# A minibinder on the surface of a HIT family protein

The binder covered a surface made mostly of loops, where aromatic and aliphatic side chains lay among exposed aspartates. That surface belonged to a HIT family protein from Gammaproteobacteria, and the binder, an 82-residue miniprotein, met it mainly with its first helix, two strands and nearby loops. All structures and binding effects described here were computed, and none was measured.

Target sequence: MTTIVEQIVNREIDSVIVYESDQVIAFADHDPINFGHILICPKTQYRTFIDLPESVFLEITDVARDLYKRIEAKFNPDGIGFMQNNGEAPHFNELDHYHLHIFPRFHGDQYGWVSSELGIQTMDKLRESLKEL

Starting binder: SMTPEVRSEYAKFLLAKAMRDEVQRELLARNGEKLFVAVYMDEAAGSVYVSGPDFTPEDRAIIDRIAAKYAPRFRELLRQLQ

Predicted complex (target, then binder):
Amino acid sequence: MTTIVEQIVNREIDSVIVYESDQVIAFADHDPINFGHILICPKTQYRTFIDLPESVFLEITDVARDLYKRIEAKFNPDGIGFMQNNGEAPHFNELDHYHLHIFPRFHGDQYGWVSSELGIQTMDKLRESLKEL
Amino acid sequence: SMTPEVRSEYAKFLLAKAMRDEVQRELLARNGEKLFVAVYMDEAAGSVYVSGPDFTPEDRAIIDRIAAKYAPRFRELLRQLQ
């Protein structure tokens, strides 16, 4: 089964591509978090960050830095966010294919995060949880 | 901060997102699962279209009905941004 990213690479699905090499592709997100949201992906299906070959990881990082500069110049954002999710939690990696999100931020854009009460621990619990990490 | 040009693009983005969300909501209700749905707006043609994997005739009929609803809204927005 080919992933949506692989279908975009093969031009089986229309997309707005902003970078492409032999091993990396970057294109506009179909369900953007914010205006200008782009995904940076390996062309080959690697499922998680840890699965990426080193050369792919380094190129994705270079592309991310380049797109950062291009987004700054074009959109004059108040900030730039990056995000990736790996694993089986709900809404993590729905593409079944590693992707790094990059998106501009603007004052008043209502993007943010919600803290979980599960993340609140006493210092003693924290020390025990992270022992030998 | 948003320049006037970015603010215009942001307005188009919000309209495209509204259409995409409506298409996804109806397709999810029919199929029991989300489908990959991308909405594009062609400013030169004043039209909207949906891209994704092969859609069934029934899903395509839903997409076409929603696109017909949003195309006039897109054209009006373009007129207002002139």

The binder's first helix ran along the target's loop from D31 to F35, while its strands lay beside target residues D14, V16 and H30. Each trial mutated the baseline, meaning the best design so far, and was compared with it.

## The first helix and the edge of the sheet

Trial 1 combined F13R and Y40H. Binder F13 had rested against target P32, N34 and F35, and binder Y40 against target V16. The pair was predicted to bind more weakly, and the variant could not be placed reliably on the target. A charge beside proline and phenylalanine rings may have been costly, but the histidine could also have contributed.

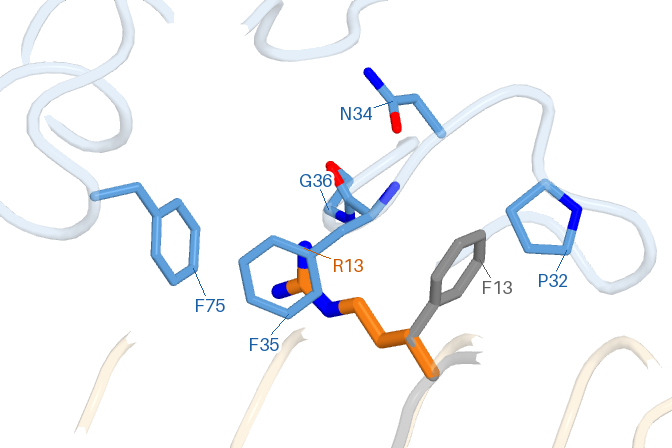
F13R near target P32, N34 and F35, with the variant laid onto the earlier design's pose (old side chain gray, new one orange, target residues blue). Only one of the repeated predictions is pictured each time, with dashes for its possible hydrogen bonds; the text goes by what most predictions agree on, which may be fewer bonds.

Trial 2 paired F13I with R20N. Besides the ring at position 13, this replaced a binder arginine that lay against target D31 and formed a salt bridge with it. The predicted effect was negative, and the binding geometry became uncertain. Asparagine lacks arginine's reach and charge, although this trial could not separate the two mutations.

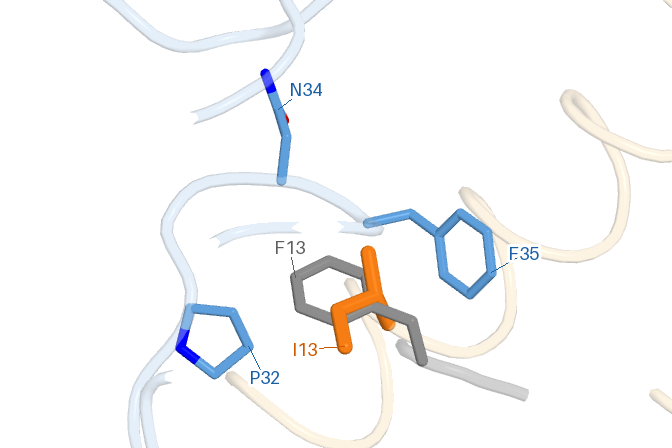
F13I beside target P32, N34 and F35.

Trial 3 tested F13I alone, removing the ring that touched target P32, N34 and F35. This was expected to hurt, and no dependable complex emerged. Hydrophobicity was evidently not enough here. Isoleucine branches close to the backbone and may have been too short or awkwardly shaped to cover the patch.

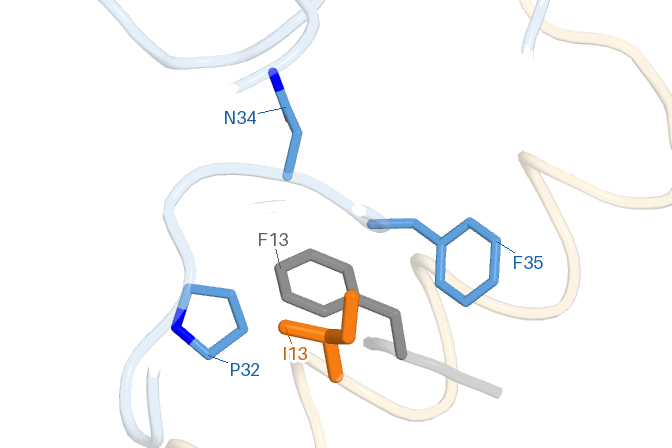
F13I with target residues P32, N34 and F35.

Trial 4 changed two binder loops with F36E and P53F. F36 had nestled against target I4, I13 and H30, whereas P53 only grazed target I13. The modelled interaction got weaker, with no well-defined placement. Glutamate would be a poor partner for isoleucines, and the new phenylalanine may have crowded its neighbours, so either could have been responsible.

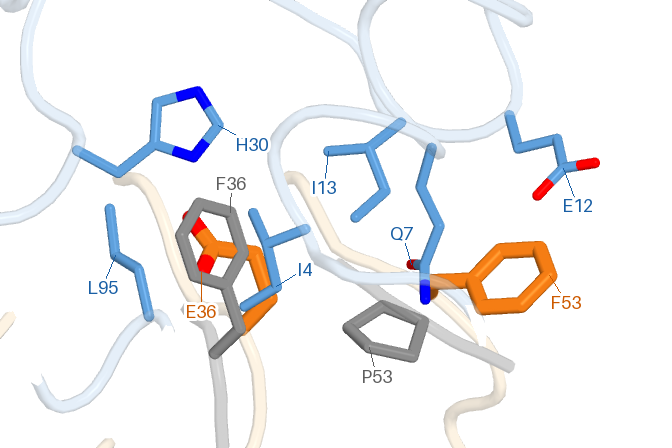
F36E and P53F among target I4, Q7, E12, I13, H30 and L95.

## The target's aspartates and the binder's N-terminus

Trial 5 introduced R20Q and Y49F. Binder R20 had formed its salt bridge with target D31, and binder Y49 had hydrogen-bonded to target D14. Together the mutations were predicted to be harmful, leaving the binder's position in doubt. Each removed a group suited to an aspartate, a positive charge in one case and a hydroxyl in the other, and their separate costs were unknown.

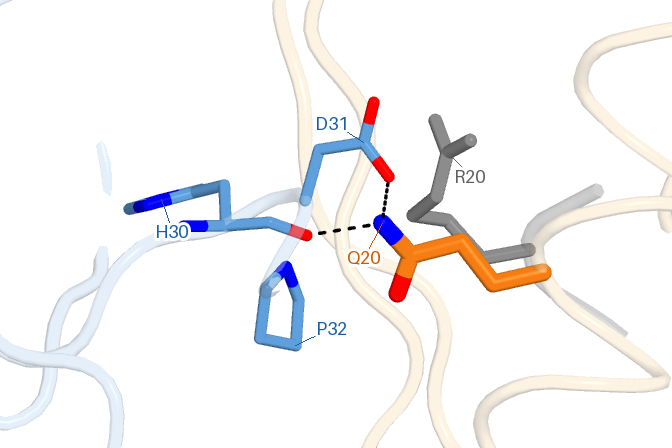
R20Q next to target H30, D31 and P32.

Trial 6 made K17R, at the binder lysine that also formed a salt bridge with target D31. The change was predicted to be harmless but brought no gain, and the baseline was kept. The arginine lost the bridge and only brushed target P32, I33 and Q110, while binder R20 gained contact with target H30. The lysine's bridge seemed dispensable, perhaps because R20 still served D31.

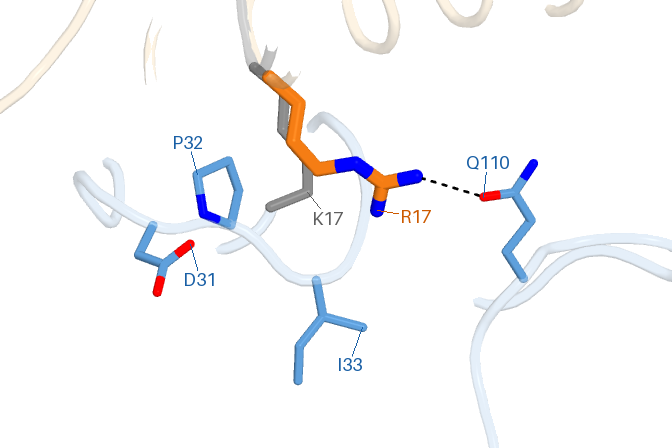
K17R with target D31, P32, I33 and Q110.

In trial 7, Y49E replaced the binder tyrosine that hydrogen-bonded to target D14. The variant was predicted to bind more weakly, and its arrangement on the target was unresolved. A likely reason was that a hydrogen-bond donor had given way to a negative charge, which the aspartate would repel.

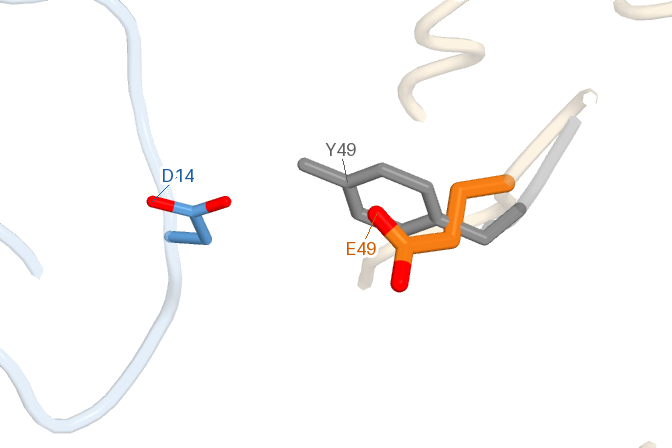
Y49E beside target D14.

Trial 8 made S1Q at the binder's N-terminus, where the serine had hydrogen-bonded to target N76 and D78 through backbone atoms. The predicted effect was neutral, so the baseline stood. The backbone bond to D78 survived, the bonding to N76 disappeared, and binder R20 again touched target H30. An attachment through the backbone plausibly depended little on this side-chain swap.

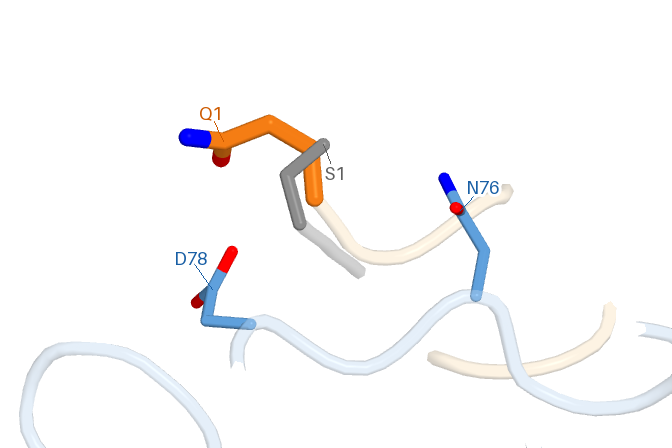
S1Q near target N76 and D78.

## Around the target's loop from H30 to F35

Trial 9 combined Y10Q and F36Y. Binder Y10 had hydrogen-bonded to target N34 and leaned on target F35, while binder F36 touched target I4, I13 and H30. The modelled interaction got stronger, and both mutations entered the baseline. Q10 kept the F35 contact but lost the hydrogen bond. Y36 stayed against I4 and H30 but left I13, and binder P53 settled against target I4. These mixed changes did not clearly explain the gain or assign it to either mutation.

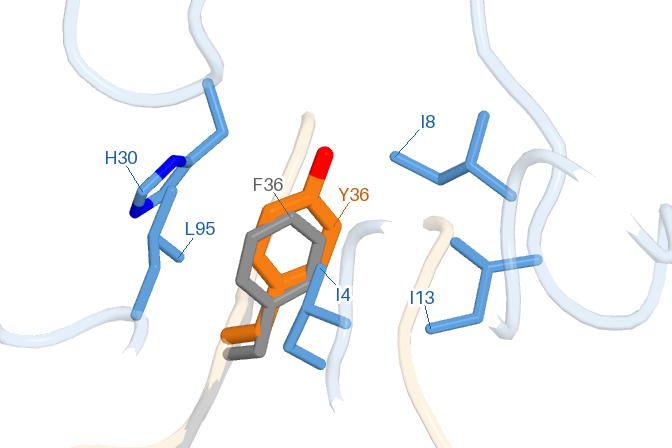
F36Y amid target I4, I8, I13, H30 and L95.

Trial 10 tested R20L alone. In the new baseline, this binder arginine lay against target H30 and D31, hydrogen-bonded to the H30 backbone and formed a salt bridge with D31. The mutation was expected to hurt, and it gave no trustworthy binding geometry. Leucine offers nonpolar surface but neither charge nor hydrogen bonds, suggesting that arginine's polar tip mattered.

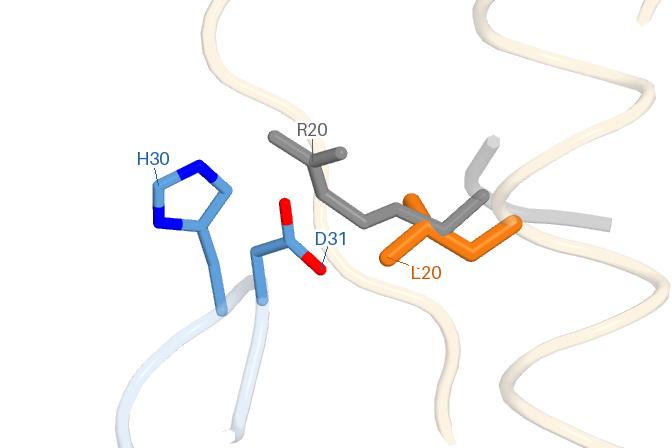
R20L beside target H30 and D31.

Trial 11 brought together F13R and A38D. Binder F13 still covered target P32, N34 and F35, and the small binder A38 sat against target H30. The predicted effect was strongly negative, with no reliable placement of the binder. Both mutations put charges where nonpolar side chains had touched the target, probably at a cost in lost hydration, though their individual shares were unclear.

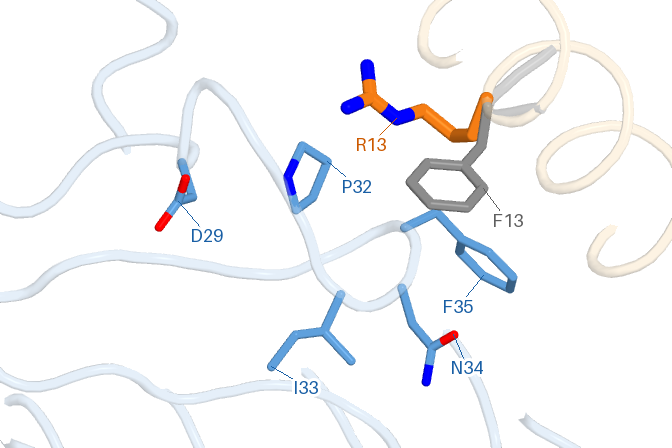
F13R near target D29, P32, I33, N34 and F35, with the variant laid onto the earlier design's pose.

Trial 12 made F13M, exchanging the ring against target P32, N34 and F35 for a flexible chain. This design was predicted to bind more tightly and became the baseline. Methionine kept the same partners. Binder Q10 gained hydrogen bonds to target N34 and the F35 backbone, and binder K17 bonded to the target's P32 backbone. Meanwhile, binder V6 and Q10 lost their packing against F35, and binder Y40 lost a contact with target D14.

Methionine is long, uncharged and, unlike isoleucine, unbranched. It may have covered the patch as phenylalanine did while letting neighbouring polar groups settle closer.

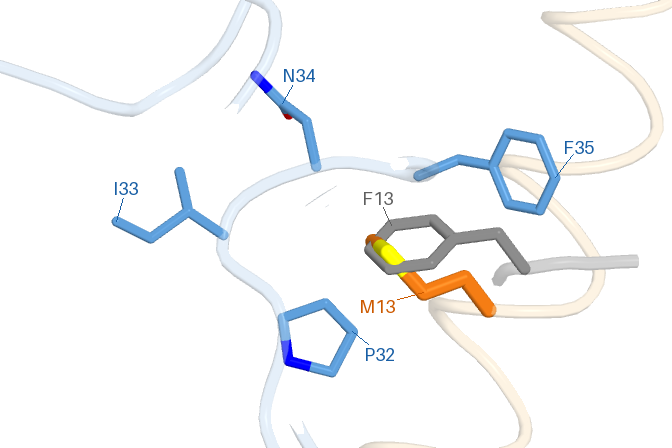
F13M against target P32, I33, N34 and F35.

## The binder's strands and their adjoining loops

Trial 13 paired Y40L with P53V. Binder Y40 by then only skimmed target D14, S15 and V16, and binder P53 lightly touched target I4, Q7 and I13. The pair was expected to help, and both mutations were carried forward. L40 fitted against target D14 and V53 against target E12. Binder Y36 gained a hydrogen bond to target H30, while binder R20 lost its packing there. Firmer contacts in place of glancing ones may have accounted for the gain, but neither mutation was tested alone.

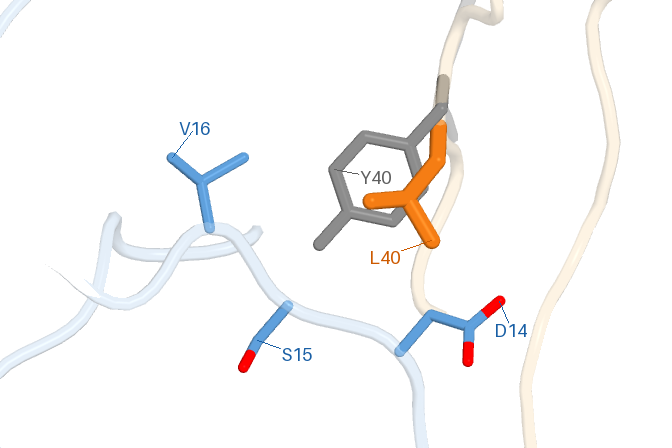
Y40L alongside target D14, S15 and V16.

Trial 14 made V48M in the binder's second strand and D54G in the following loop. Neither original residue had a lasting contact with the target. The predicted effect was positive, and the variant became the baseline. The new residues also stayed clear of the target, but binder Y36 gained contact with target L95, and binder L40 with target H30. The effect was presumably indirect, perhaps through altered internal packing or glycine's backbone freedom.

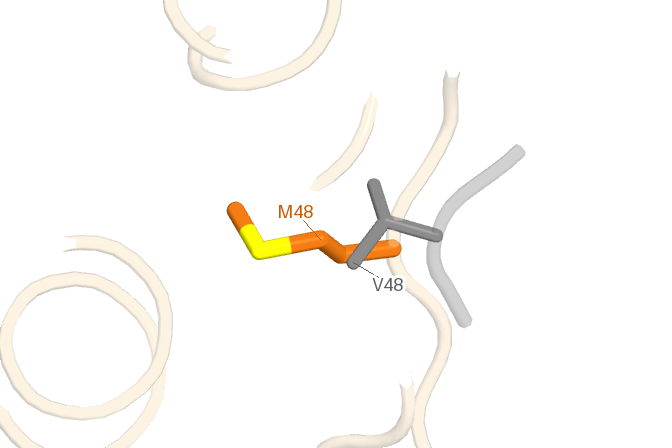
V48M, with no target residue close enough to be drawn.

Trial 15 combined R20Y and Y36H. Binder R20 had held its salt bridge with target D31, while binder Y36 touched target I4, I13, H30 and L95 and hydrogen-bonded to H30. The variant was predicted to bind much more weakly, and it was set aside. Y20 still touched D31, without a salt bridge. H36 lay instead against target T3, I4 and Q7, hydrogen-bonding to Q7 and the I4 backbone, and binder L40 lost target H30. The new bonds apparently could not offset the lost charge pairing and aromatic packing.

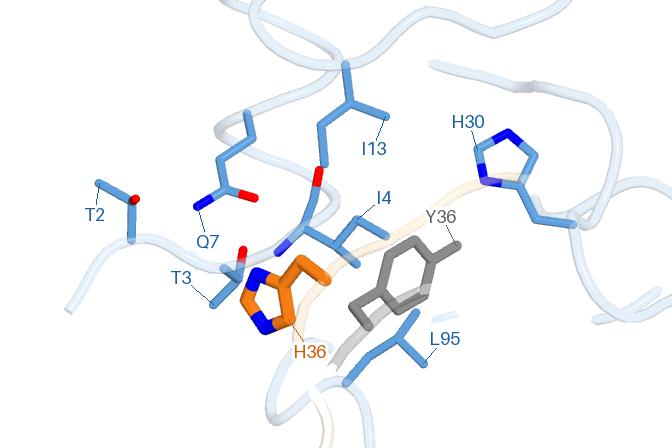
Y36H among target T3, I4, Q7, I13, H30 and L95.

Trial 16 introduced S1K and Y36P. Binder S1 had made a backbone hydrogen bond to target D78, and binder Y36 had occupied the site lined by target I4, I13, H30 and L95. The modelled interaction got far weaker, and no convincing complex was found. Proline would remove the aromatic ring and constrain the loop, making it the likelier cause, although a contribution from lysine could not be excluded.

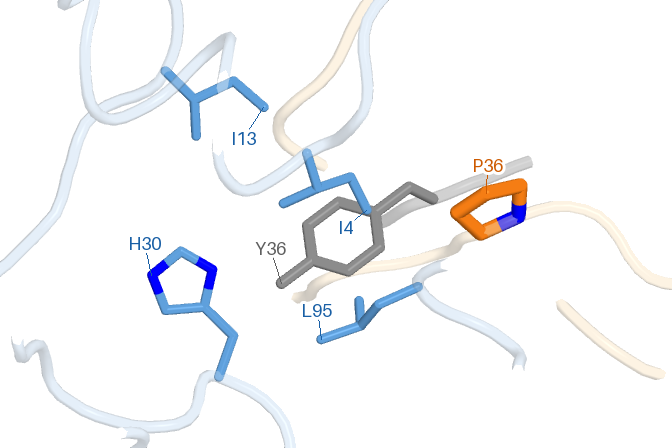
Y36P near target I4, I13, H30 and L95.

## The complete interface

The best design came from trial 14 and carried Y10Q, F13M, F36Y, Y40L, V48M, P53V and D54G. It was predicted to bind far more tightly than the starting binder, with a confidently modelled interface that also included a salt bridge from binder K34 to target E94.

Final binder: SMTPEVRSEQAKMLLAKAMRDEVQRELLARNGEKLYVAVLMDEAAGSMYVSGVGFTPEDRAIIDRIAAKYAPRFRELLRQLQ

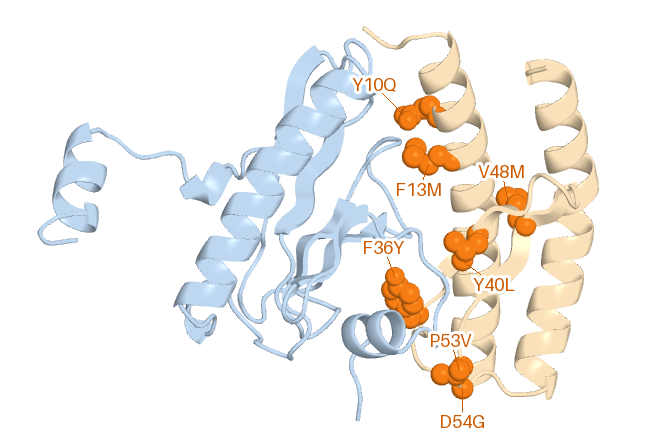
The whole final complex, with the target pale blue, the binder pale orange and side chains that differ from the start as orange spheres.

## What this target wanted from a binder

The predictions favored a long, uncharged side chain at binder position 13, against target P32, N34 and F35, with methionine ahead of phenylalanine and isoleucine behind it. They favored arginine at binder position 20, facing target D31, and a hydrogen-bonding tyrosine at binder position 49, facing target D14. Binder positions 1 and 17 tolerated glutamine and arginine, respectively.

With evidence only from paired mutations, they also favored a large aromatic such as tyrosine at binder position 36, among target I4, I13, H30 and L95. The same qualification applied to glutamine at binder position 10 and to compact nonpolar residues at 38, 40 and 53.

The predictions argued against removing the positive charge opposite target D31 or placing an acid opposite target D14. Less directly, they disfavored charges at binder positions 13, 36 and 38, and histidine or proline in place of the aromatic at 36.